# Fitting a two-helix minibinder to a mussel C1q domain

A phenylalanine lies at the centre of this site, on a β-strand surrounded by greasy side chains, with polar residues farther out. It belongs to a C1q domain-containing protein from the zebra mussel, Dreissena polymorpha, and the binder is a 64-residue pair of helices.

Target sequence, possibly one domain of the protein: MFIISEQSVPLVIFHALLHTGITKHRLPGNQAVAFKTVLVNEGRGYDPATGNFMASVAGVYMFTVQYCPDANSYVYLEITHEGKPLQRSKHFNKDTEVCVSMQAFAKVAMGEKVWVRSLSSGDIWLYQRESYQWNSFAGFLVHL

Starting binder: EDPEEIIEVLYQFLSRAKALLRKAKRKLKEDDSAADKKLIKLLEKMLKKIEQYLKIYKKKLAKQ

The two are predicted to dock like this:
Amino acid sequence: MFIISEQSVPLVIFHALLHTGITKHRLPGNQAVAFKTVLVNEGRGYDPATGNFMASVAGVYMFTVQYCPDANSYVYLEITHEGKPLQRSKHFNKDTEVCVSMQAFAKVAMGEKVWVRSLSSGDIWLYQRESYQWNSFAGFLVHL
Amino acid sequence: EDPEEIIEVLYQFLSRAKALLRKAKRKLKEDDSAADKKLIKLLEKMLKKIEQYLKIYKKKLAKQ
């Protein structure tokens, strides 16, 4: 057969939430944010204990983060690849129910890690509602 | 590996990729940049890949 199989590229996809249910989350500043509720982890690259995605397949990935600051809260987050910024987003929520999202594309080598970290100097407060306002981290292998 | 969960996440990526592609195409009209052309190609690859996986996983779900 002269045709290369279209199924030769593995699916690598993960989707994790900070928590399920309705709750406020206080997280320390200047630290990784671990999204501990794993919904999907195809390819087994995401580790909820650390909040790290580690690529088992080298390639170009898209990462997306949604975060929902609590009222009167300042949140400053970064999608981080091996300690270097891919994308940053900050938002001060005065008094509304709001979620903000950011995305990044990156070439990630085998064994390299991508995670979300807080750049805030102090604690951050995130709010989650079960039916909406989900704080989430997800990634998808686009191509090799 | 739950096909329903995977399909749901694929749709989330599909929606995001489409929104980014629309934005990139608008920017390309304003600023004919190599960076915008590269991003558009990447997003189009992503959309094709997502549609292929959606077909696969929807077929798996229908067999259950």

The structures and the effects on binding all come from a computer model, with nothing measured in the lab. Each mutant is built on the running best and compared with it. Replaced residues are always the binder's, and the partners they touch, including that central F140, are the target's.

## Helix 1 and the central strands

The first mutant combines F13→W and L43→H. F13 nestles among target I13, M62, T64, A138, G139 and F140, while L43 rests on F105. The result is a predicted loss. Both new side chains keep those partners, but binder L10 leaves target I13, and binder R16 shifts from Q103 to T64. The larger ring may nudge helix 1, or histidine may be too polar for F105.

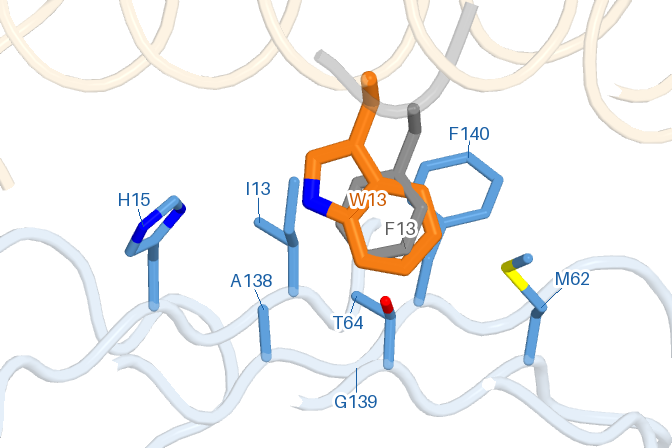
F13→W near target I13, M62, T64 and F140, with the old side chain gray, the new one orange and target residues blue. Only one of the repeated predictions is pictured each time, with dashes for its possible hydrogen bonds; some don't hold up in repeat predictions, and the text doesn't count them.

Next come F13→D and R16→Y, where the arginine lies against target M62 and Q103. This is expected to hurt badly, and the model cannot settle on a binding mode. Burying a carboxylate among hydrophobic groups is costly, so the aspartate is the likelier culprit.

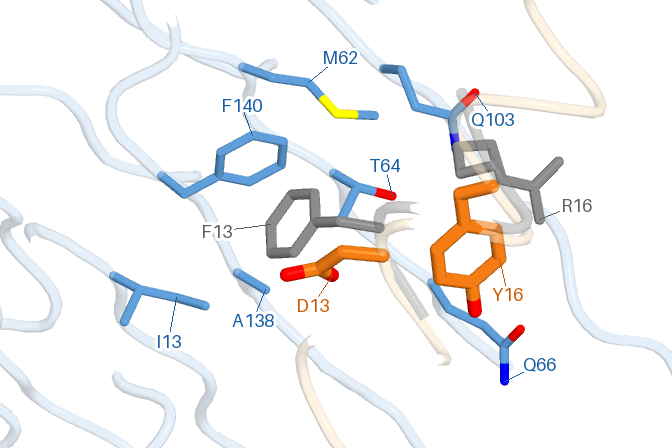
F13→D and R16→Y with target M62, T64, Q103 and F140.

F13→M and R16→M revisit that pair, joined by L39→W and Y57→V on helix 2. L39 touches target F105, and Y57 touches L11. A large loss is predicted, again without a reliable complex. Two aromatic contacts are altered at once, but no single replacement can be blamed.

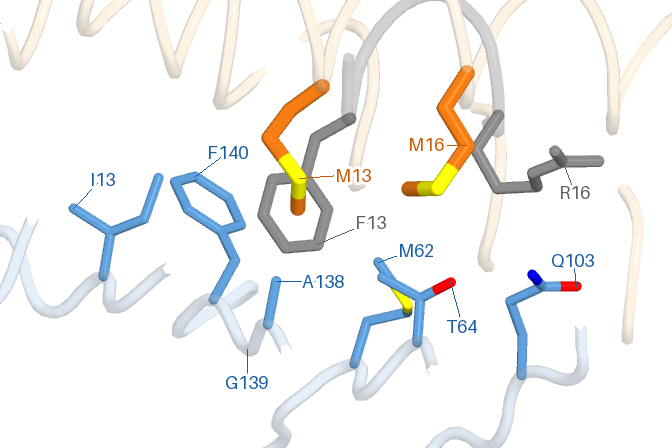
F13→M and R16→M with target I13, M62, Q103 and F140.

## Helix 2, between the target's N-terminal loop and F105

Y53→K comes with Y57→W. Both tyrosines lean on target L11, and Y53 also meets F140 and hydrogen-bonds to the backbone of V9, P10 and L11. The pair is predicted to be strongly deleterious, leaving the binder's placement uncertain. Lysine probably cannot supply the broad surface a ring offers here.

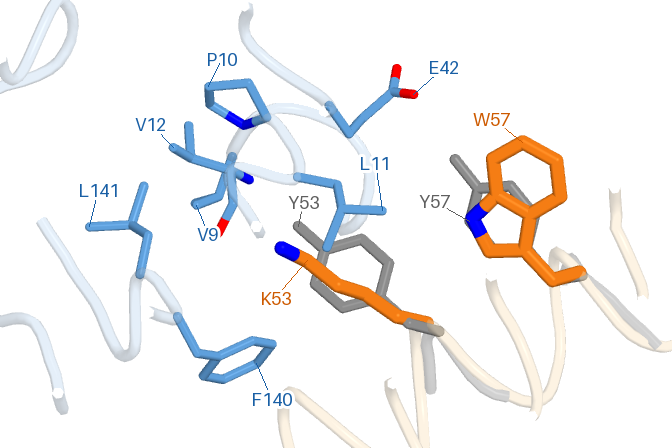
Y53→K and Y57→W, overlaid on the earlier pose, by target V9, P10, L11 and F140.

L10→Y and L42→F enlarge a leucine on each helix. L10 contacts target I13 and F140, and L42 contacts V60 and F105. The predicted loss is large, and no convincing pose emerges. One or both rings may be too bulky to let the helices lie flat.

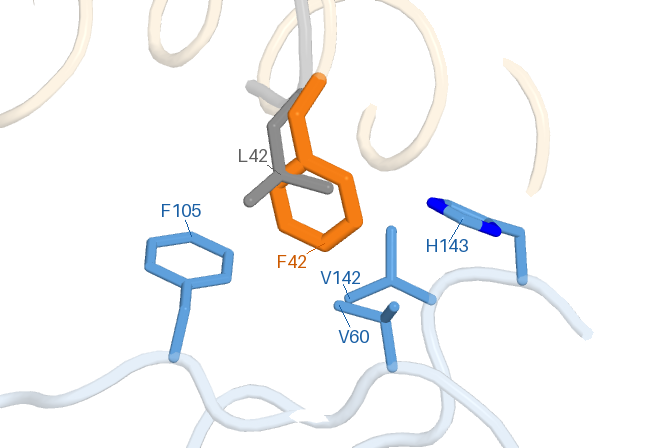
L42→F, overlaid on the earlier pose, beside target V60, F105, V142 and H143.

With K45→Q and M46→F, the mutant alters a lysine resting on target H143 and a methionine reaching M62, F105, F140 and V142. These are expected to hurt considerably. F46 retains the methionine's partners, Q45 only grazes H143, and binder Q12 and R16 pick up hydrogen bonds to target H15 and S101. The contacts don't explain so large a drop.

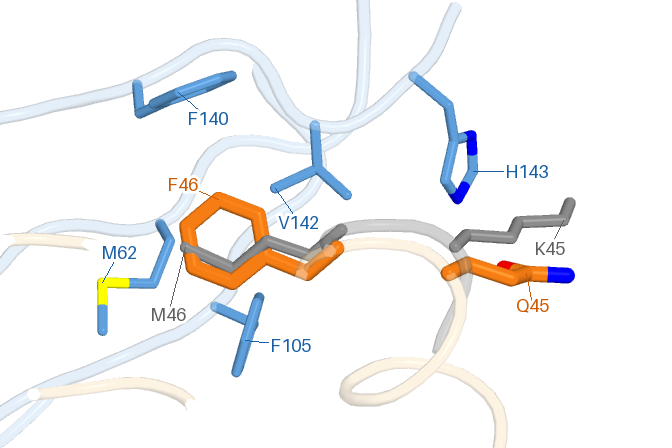
M46→F and K45→Q among target M62, F105, F140, V142 and H143.

I50→Y and Y57→K replace residues lying on target F140 and L11, respectively. The prediction is a heavy loss, with no dependable docking. Tyrosine may force a hydroxyl into a greasy spot, while lysine takes a ring away from L11.

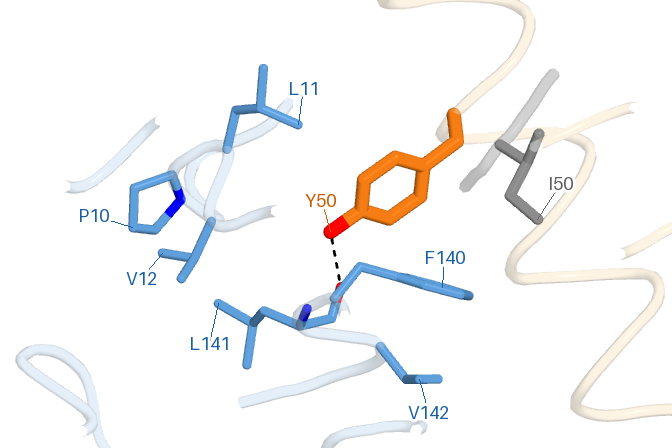
I50→Y near target P10, L11, F140 and V142.

K49→R is paired with Y53→W. The lysine lies on target F140, as does Y53, the residue hydrogen-bonded to the loop backbone. Here there is a predicted gain, and both replacements enter the running best. R49 adds target V9, while W53 gives up the hydrogen bonds and packs against P10, L11 and F140. Broader packing seems to outweigh the lost bonds, though the credit cannot be divided.

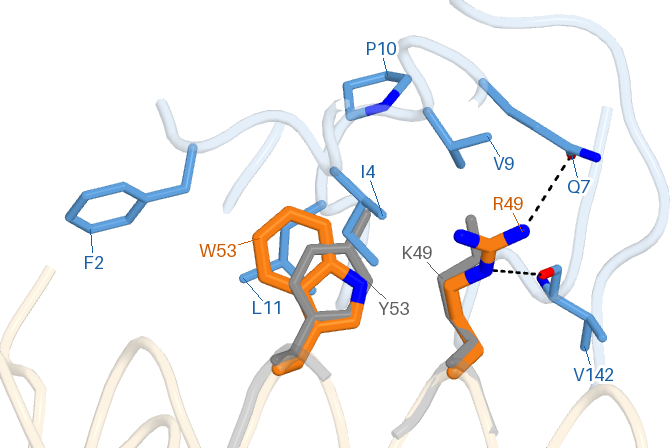
Y53→W and K49→R with target F2, I4, V9, P10 and L11.

L42→N and Q52→R follow. In the running best, L42 touches target F105 and Q52 hydrogen-bonds to target E6. The combination is predicted to be neutral and is not kept. N42 still meets F105, and R52 finds no lasting partner. Unless opposite effects cancel, neither the leucine nor that hydrogen bond appears essential.

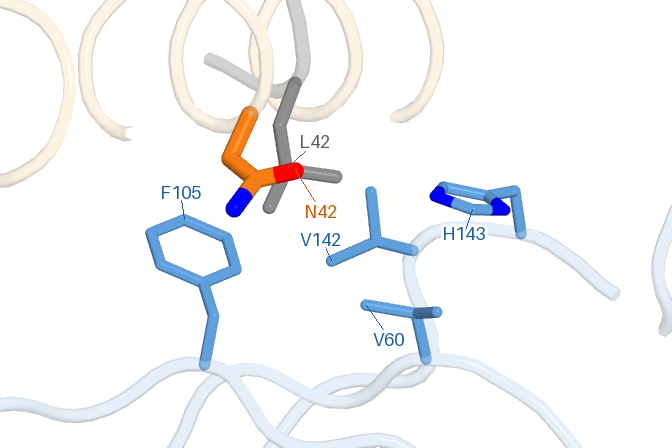
L42→N beside target V60, F105, V142 and H143.

## Both helices across the sheet

Q12→M, F13→I, L20→R and R49→L arrive together. Q12 skims target H15, F13 occupies its patch beside F140, L20 touches Q103, and R49 spans V9 and F140. A steep loss is predicted, and the model finds no trustworthy arrangement. Short, branched isoleucine may be a poor stand-in for the ring, but the other replacements could matter too.

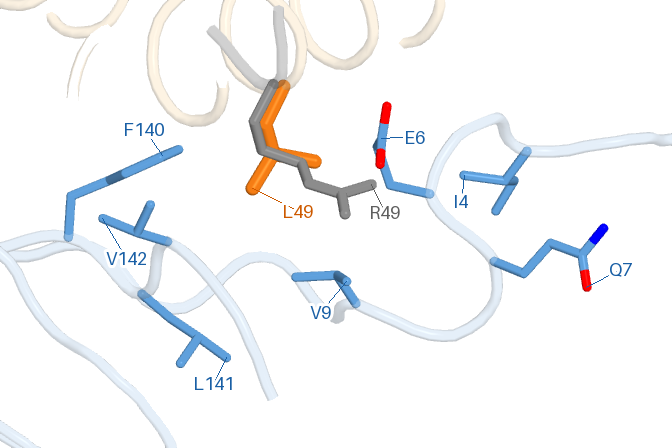
R49→L near target Q7, V9, F140 and V142.

L42→W and M46→Q change neighbours on target F105, with M46 also reaching M62, F140 and V142. This is predicted to be highly deleterious, and no well-defined complex forms. An amide at 46 would probably lose its water without finding a polar partner, and tryptophan may crowd position 42.

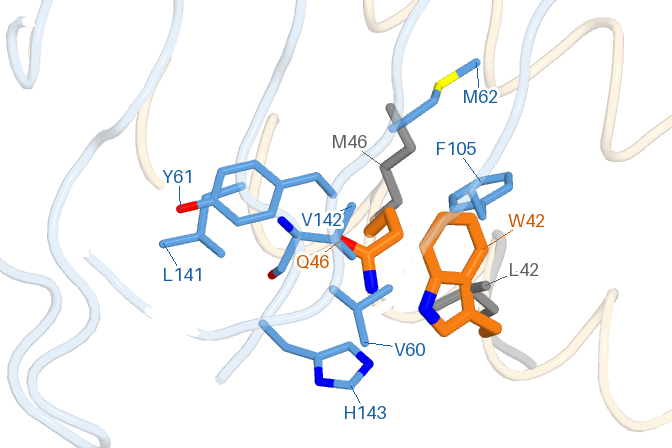
L42→W and M46→Q, overlaid on the earlier pose, with target V60, M62, F105 and V142.

Another mutant carries F13→M, R16→Y, L39→Q and R49→S. F13 sits in the central patch, R16 on target Q103, L39 on F105, and R49 on V9 and F140. The set is expected to hurt. M13 loses target I13 and M62, Q39 lets go of F105, and S49 keeps only F140. Y16 adds T64, which apparently cannot offset the thinner hydrophobic packing.

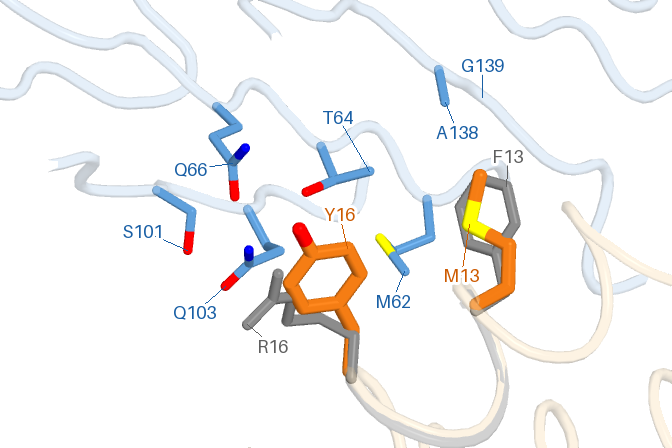
F13→M and R16→Y with target M62, T64, Q103 and A138.

M46→E and I50→V alter adjacent turns of helix 2, both in contact with target F140. They bring a large predicted loss and an unresolved pose. Glutamate puts a charge where methionine meets M62, F105 and V142, probably a greater cost than trimming one carbon from isoleucine.

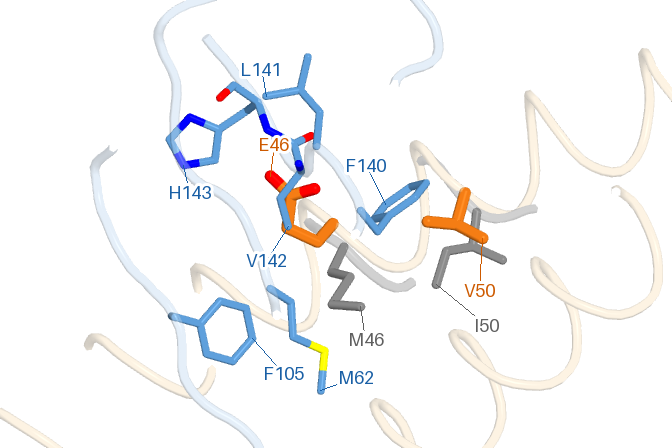
M46→E and I50→V, overlaid on the earlier pose, by target M62, F105, F140 and V142.

## The binder's N terminus and the polar rim

E1→G and L42→G remove two side chains. E1 hydrogen-bonds to the backbone of target N41 but sits close to the like-charged E42, and L42 rests on F105. The outcome is a predicted loss. G1 makes only a backbone hydrogen bond to E42, G42 hardly reaches F105 and V142, and binder K45 slips off H143. Glycine in mid-helix may loosen helix 2, masking any relief from removing the charge.

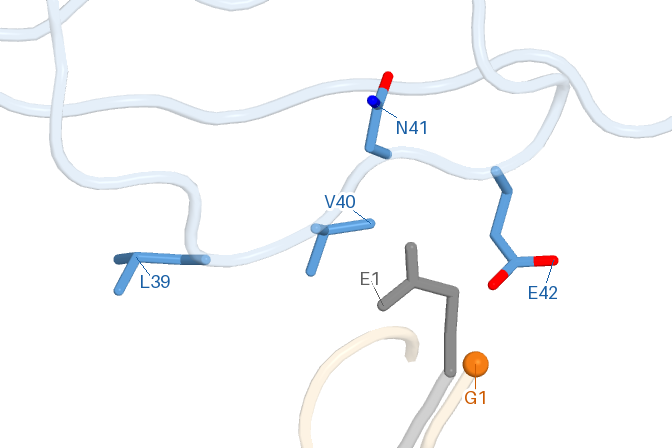
E1→G beside target V40, N41 and E42.

E1→S is tried with F13→M, E30→K and I50→F. E1 lies by target N41 and E42, F13 fills the central patch, E30 has no regular partner, and I50 touches F140. Together they are predicted to be deleterious. S1 hydrogen-bonds to N41 and E42, F50 stays on F140, and K30 remains off the interface. M13 holds only target I13 and F140, making it the likeliest source of the loss.

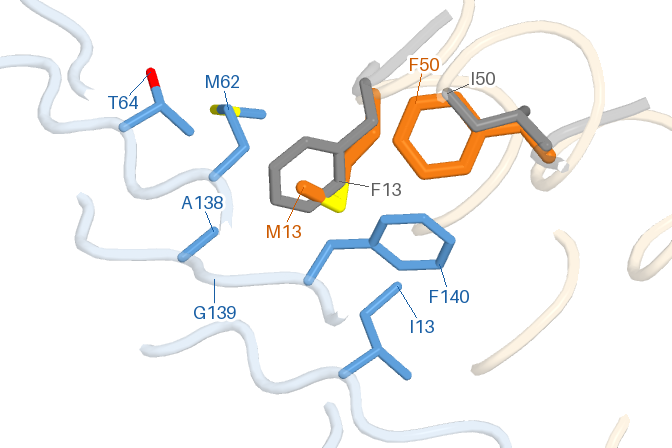
F13→M and I50→F with target I13, M62, T64 and F140.

E1→S then appears with R16→E, replacing the glutamate near target E42 and the arginine on Q103. This pair is expected to help, and it joins the running best. S1 keeps the bond to the N41 backbone, packs on V40 and hydrogen-bonds to E42, while E16 hydrogen-bonds to T64. Serine plausibly turns repulsion into attraction, and a carboxylate suits threonine's hydroxyl. Either or both may be responsible.

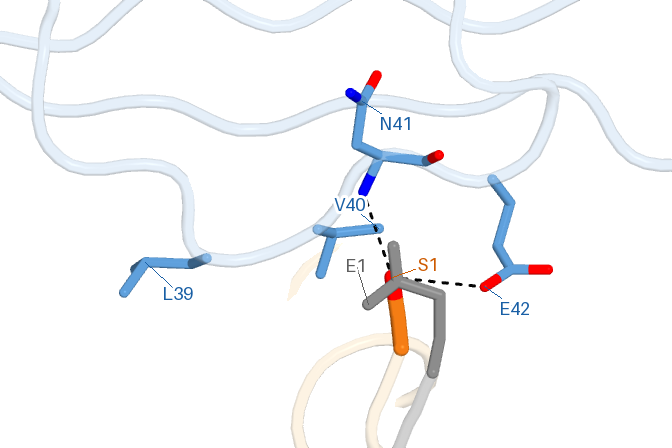
E1→S beside target V40, N41 and E42.

## The core around M62 and F140

E16→D, L39→W, M46→A and I50→F are made together. E16 bonds to target T64, L39 touches F105, I50 touches F140, and M46 stretches across M62, F105, F140 and V142. The mutant is predicted to be beneficial and becomes the running best.

D16 keeps the T64 bond and adds Q103, and W39 lies on F105. A46 retains F105 and V142, while F50 now covers M62 as well as F140. Binder R49 gains target V142, and binder V9 loses V40. Alanine may free the space that lets F50 reach M62, which it does not do with M46 present. W39 and F50 each appeared earlier in a mutant with a predicted loss, so such a loss says little about each replacement involved.

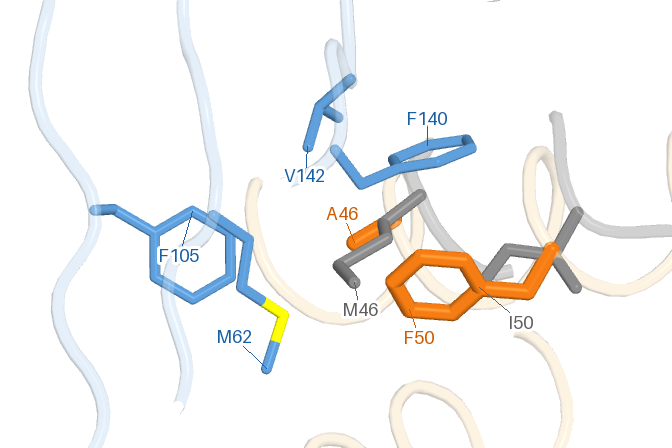
M46→A and I50→F among target M62, F105, F140 and V142.

L10→S, L20→P, K45→R and F50→W come next. L10 packs on target I13 and F140, L20 on Q103, K45 on H143, and F50 on M62 and F140. The predicted loss is severe, with no credible placement of the binder. Proline may kink helix 1, serine removes greasy surface, and tryptophan could overfill position 50.

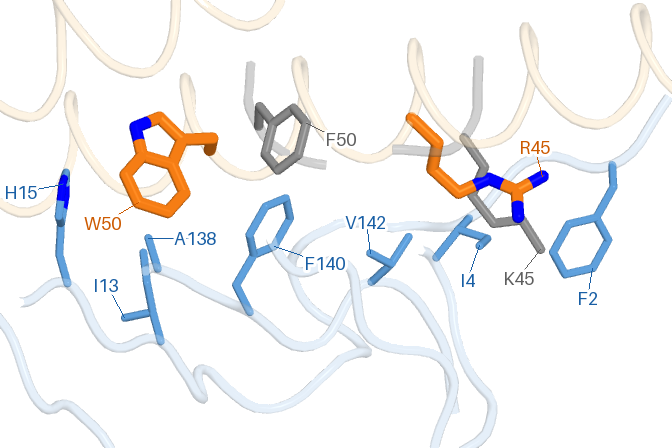
F50→W and K45→R with target I13, A138, F140 and V142.

F13→L and D16→F replace the ring in the central patch and the aspartate bonded to target T64. They are expected to hurt greatly. L13 keeps M62, T64 and F140 but loses I13, A138 and G139. F16 packs on T64, S101 and Q103 without the hydrogen bond, and binder L42 gains V60. The ring seems unable to make up at the polar rim for what is lost in the centre.

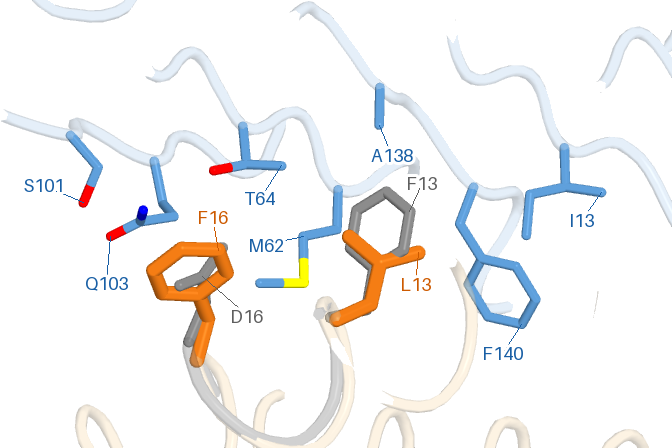
F13→L and D16→F with target I13, M62, T64, Q103 and F140.

## What this target wants

The best design overall carries E1→S, R16→D, L39→W, M46→A, K49→R, I50→F and Y53→W. It shows a large predicted gain over the start, and its interface is modelled with confidence.

Final binder: SDPEEIIEVLYQFLSDAKALLRKAKRKLKEDDSAADKKWIKLLEKALKRFEQWLKIYKKKLAKQ

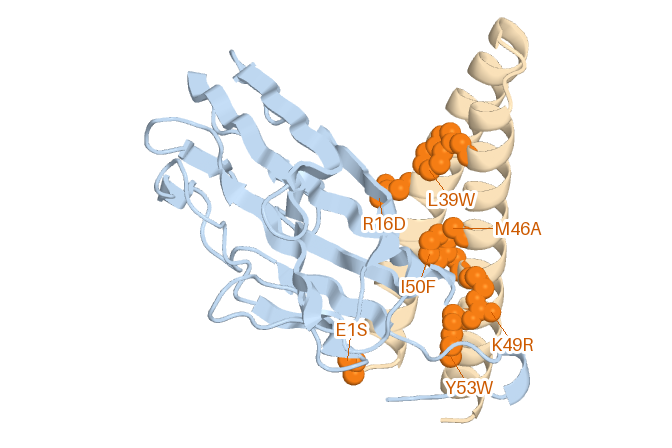
The final complex, with the target pale blue, the binder pale orange and side chains that differ from the start as orange spheres.

The predictions favor a hydrophobic cluster around target F140, built from binder L10, F13, F50 and W53. Keep phenylalanine at 13, since every mutant replacing it shows a predicted loss, although none changes it alone. On helix 2, they favor a small residue at 46 paired with phenylalanine at 50, and aromatics at 53 and 57 against the target's N-terminal loop. In the final model, W53 reaches target F2, I4 and L11, and R49 lies along F140 while hydrogen-bonding to the V142 backbone.

Toward the edges, the predictions favor serine at 1 beside target E42, an acidic residue at 16 to bond with T64, and a hydrophobic residue such as tryptophan at 39 over F105. Position 42 appears to accept leucine or asparagine.

They argue against charge at 13, polar side chains at 46, large rings at 42, loss of the rings at 53 and 57, and glycine or proline inside the helices. Each of these warnings rests on combined replacements, so it is an inference about the individual position.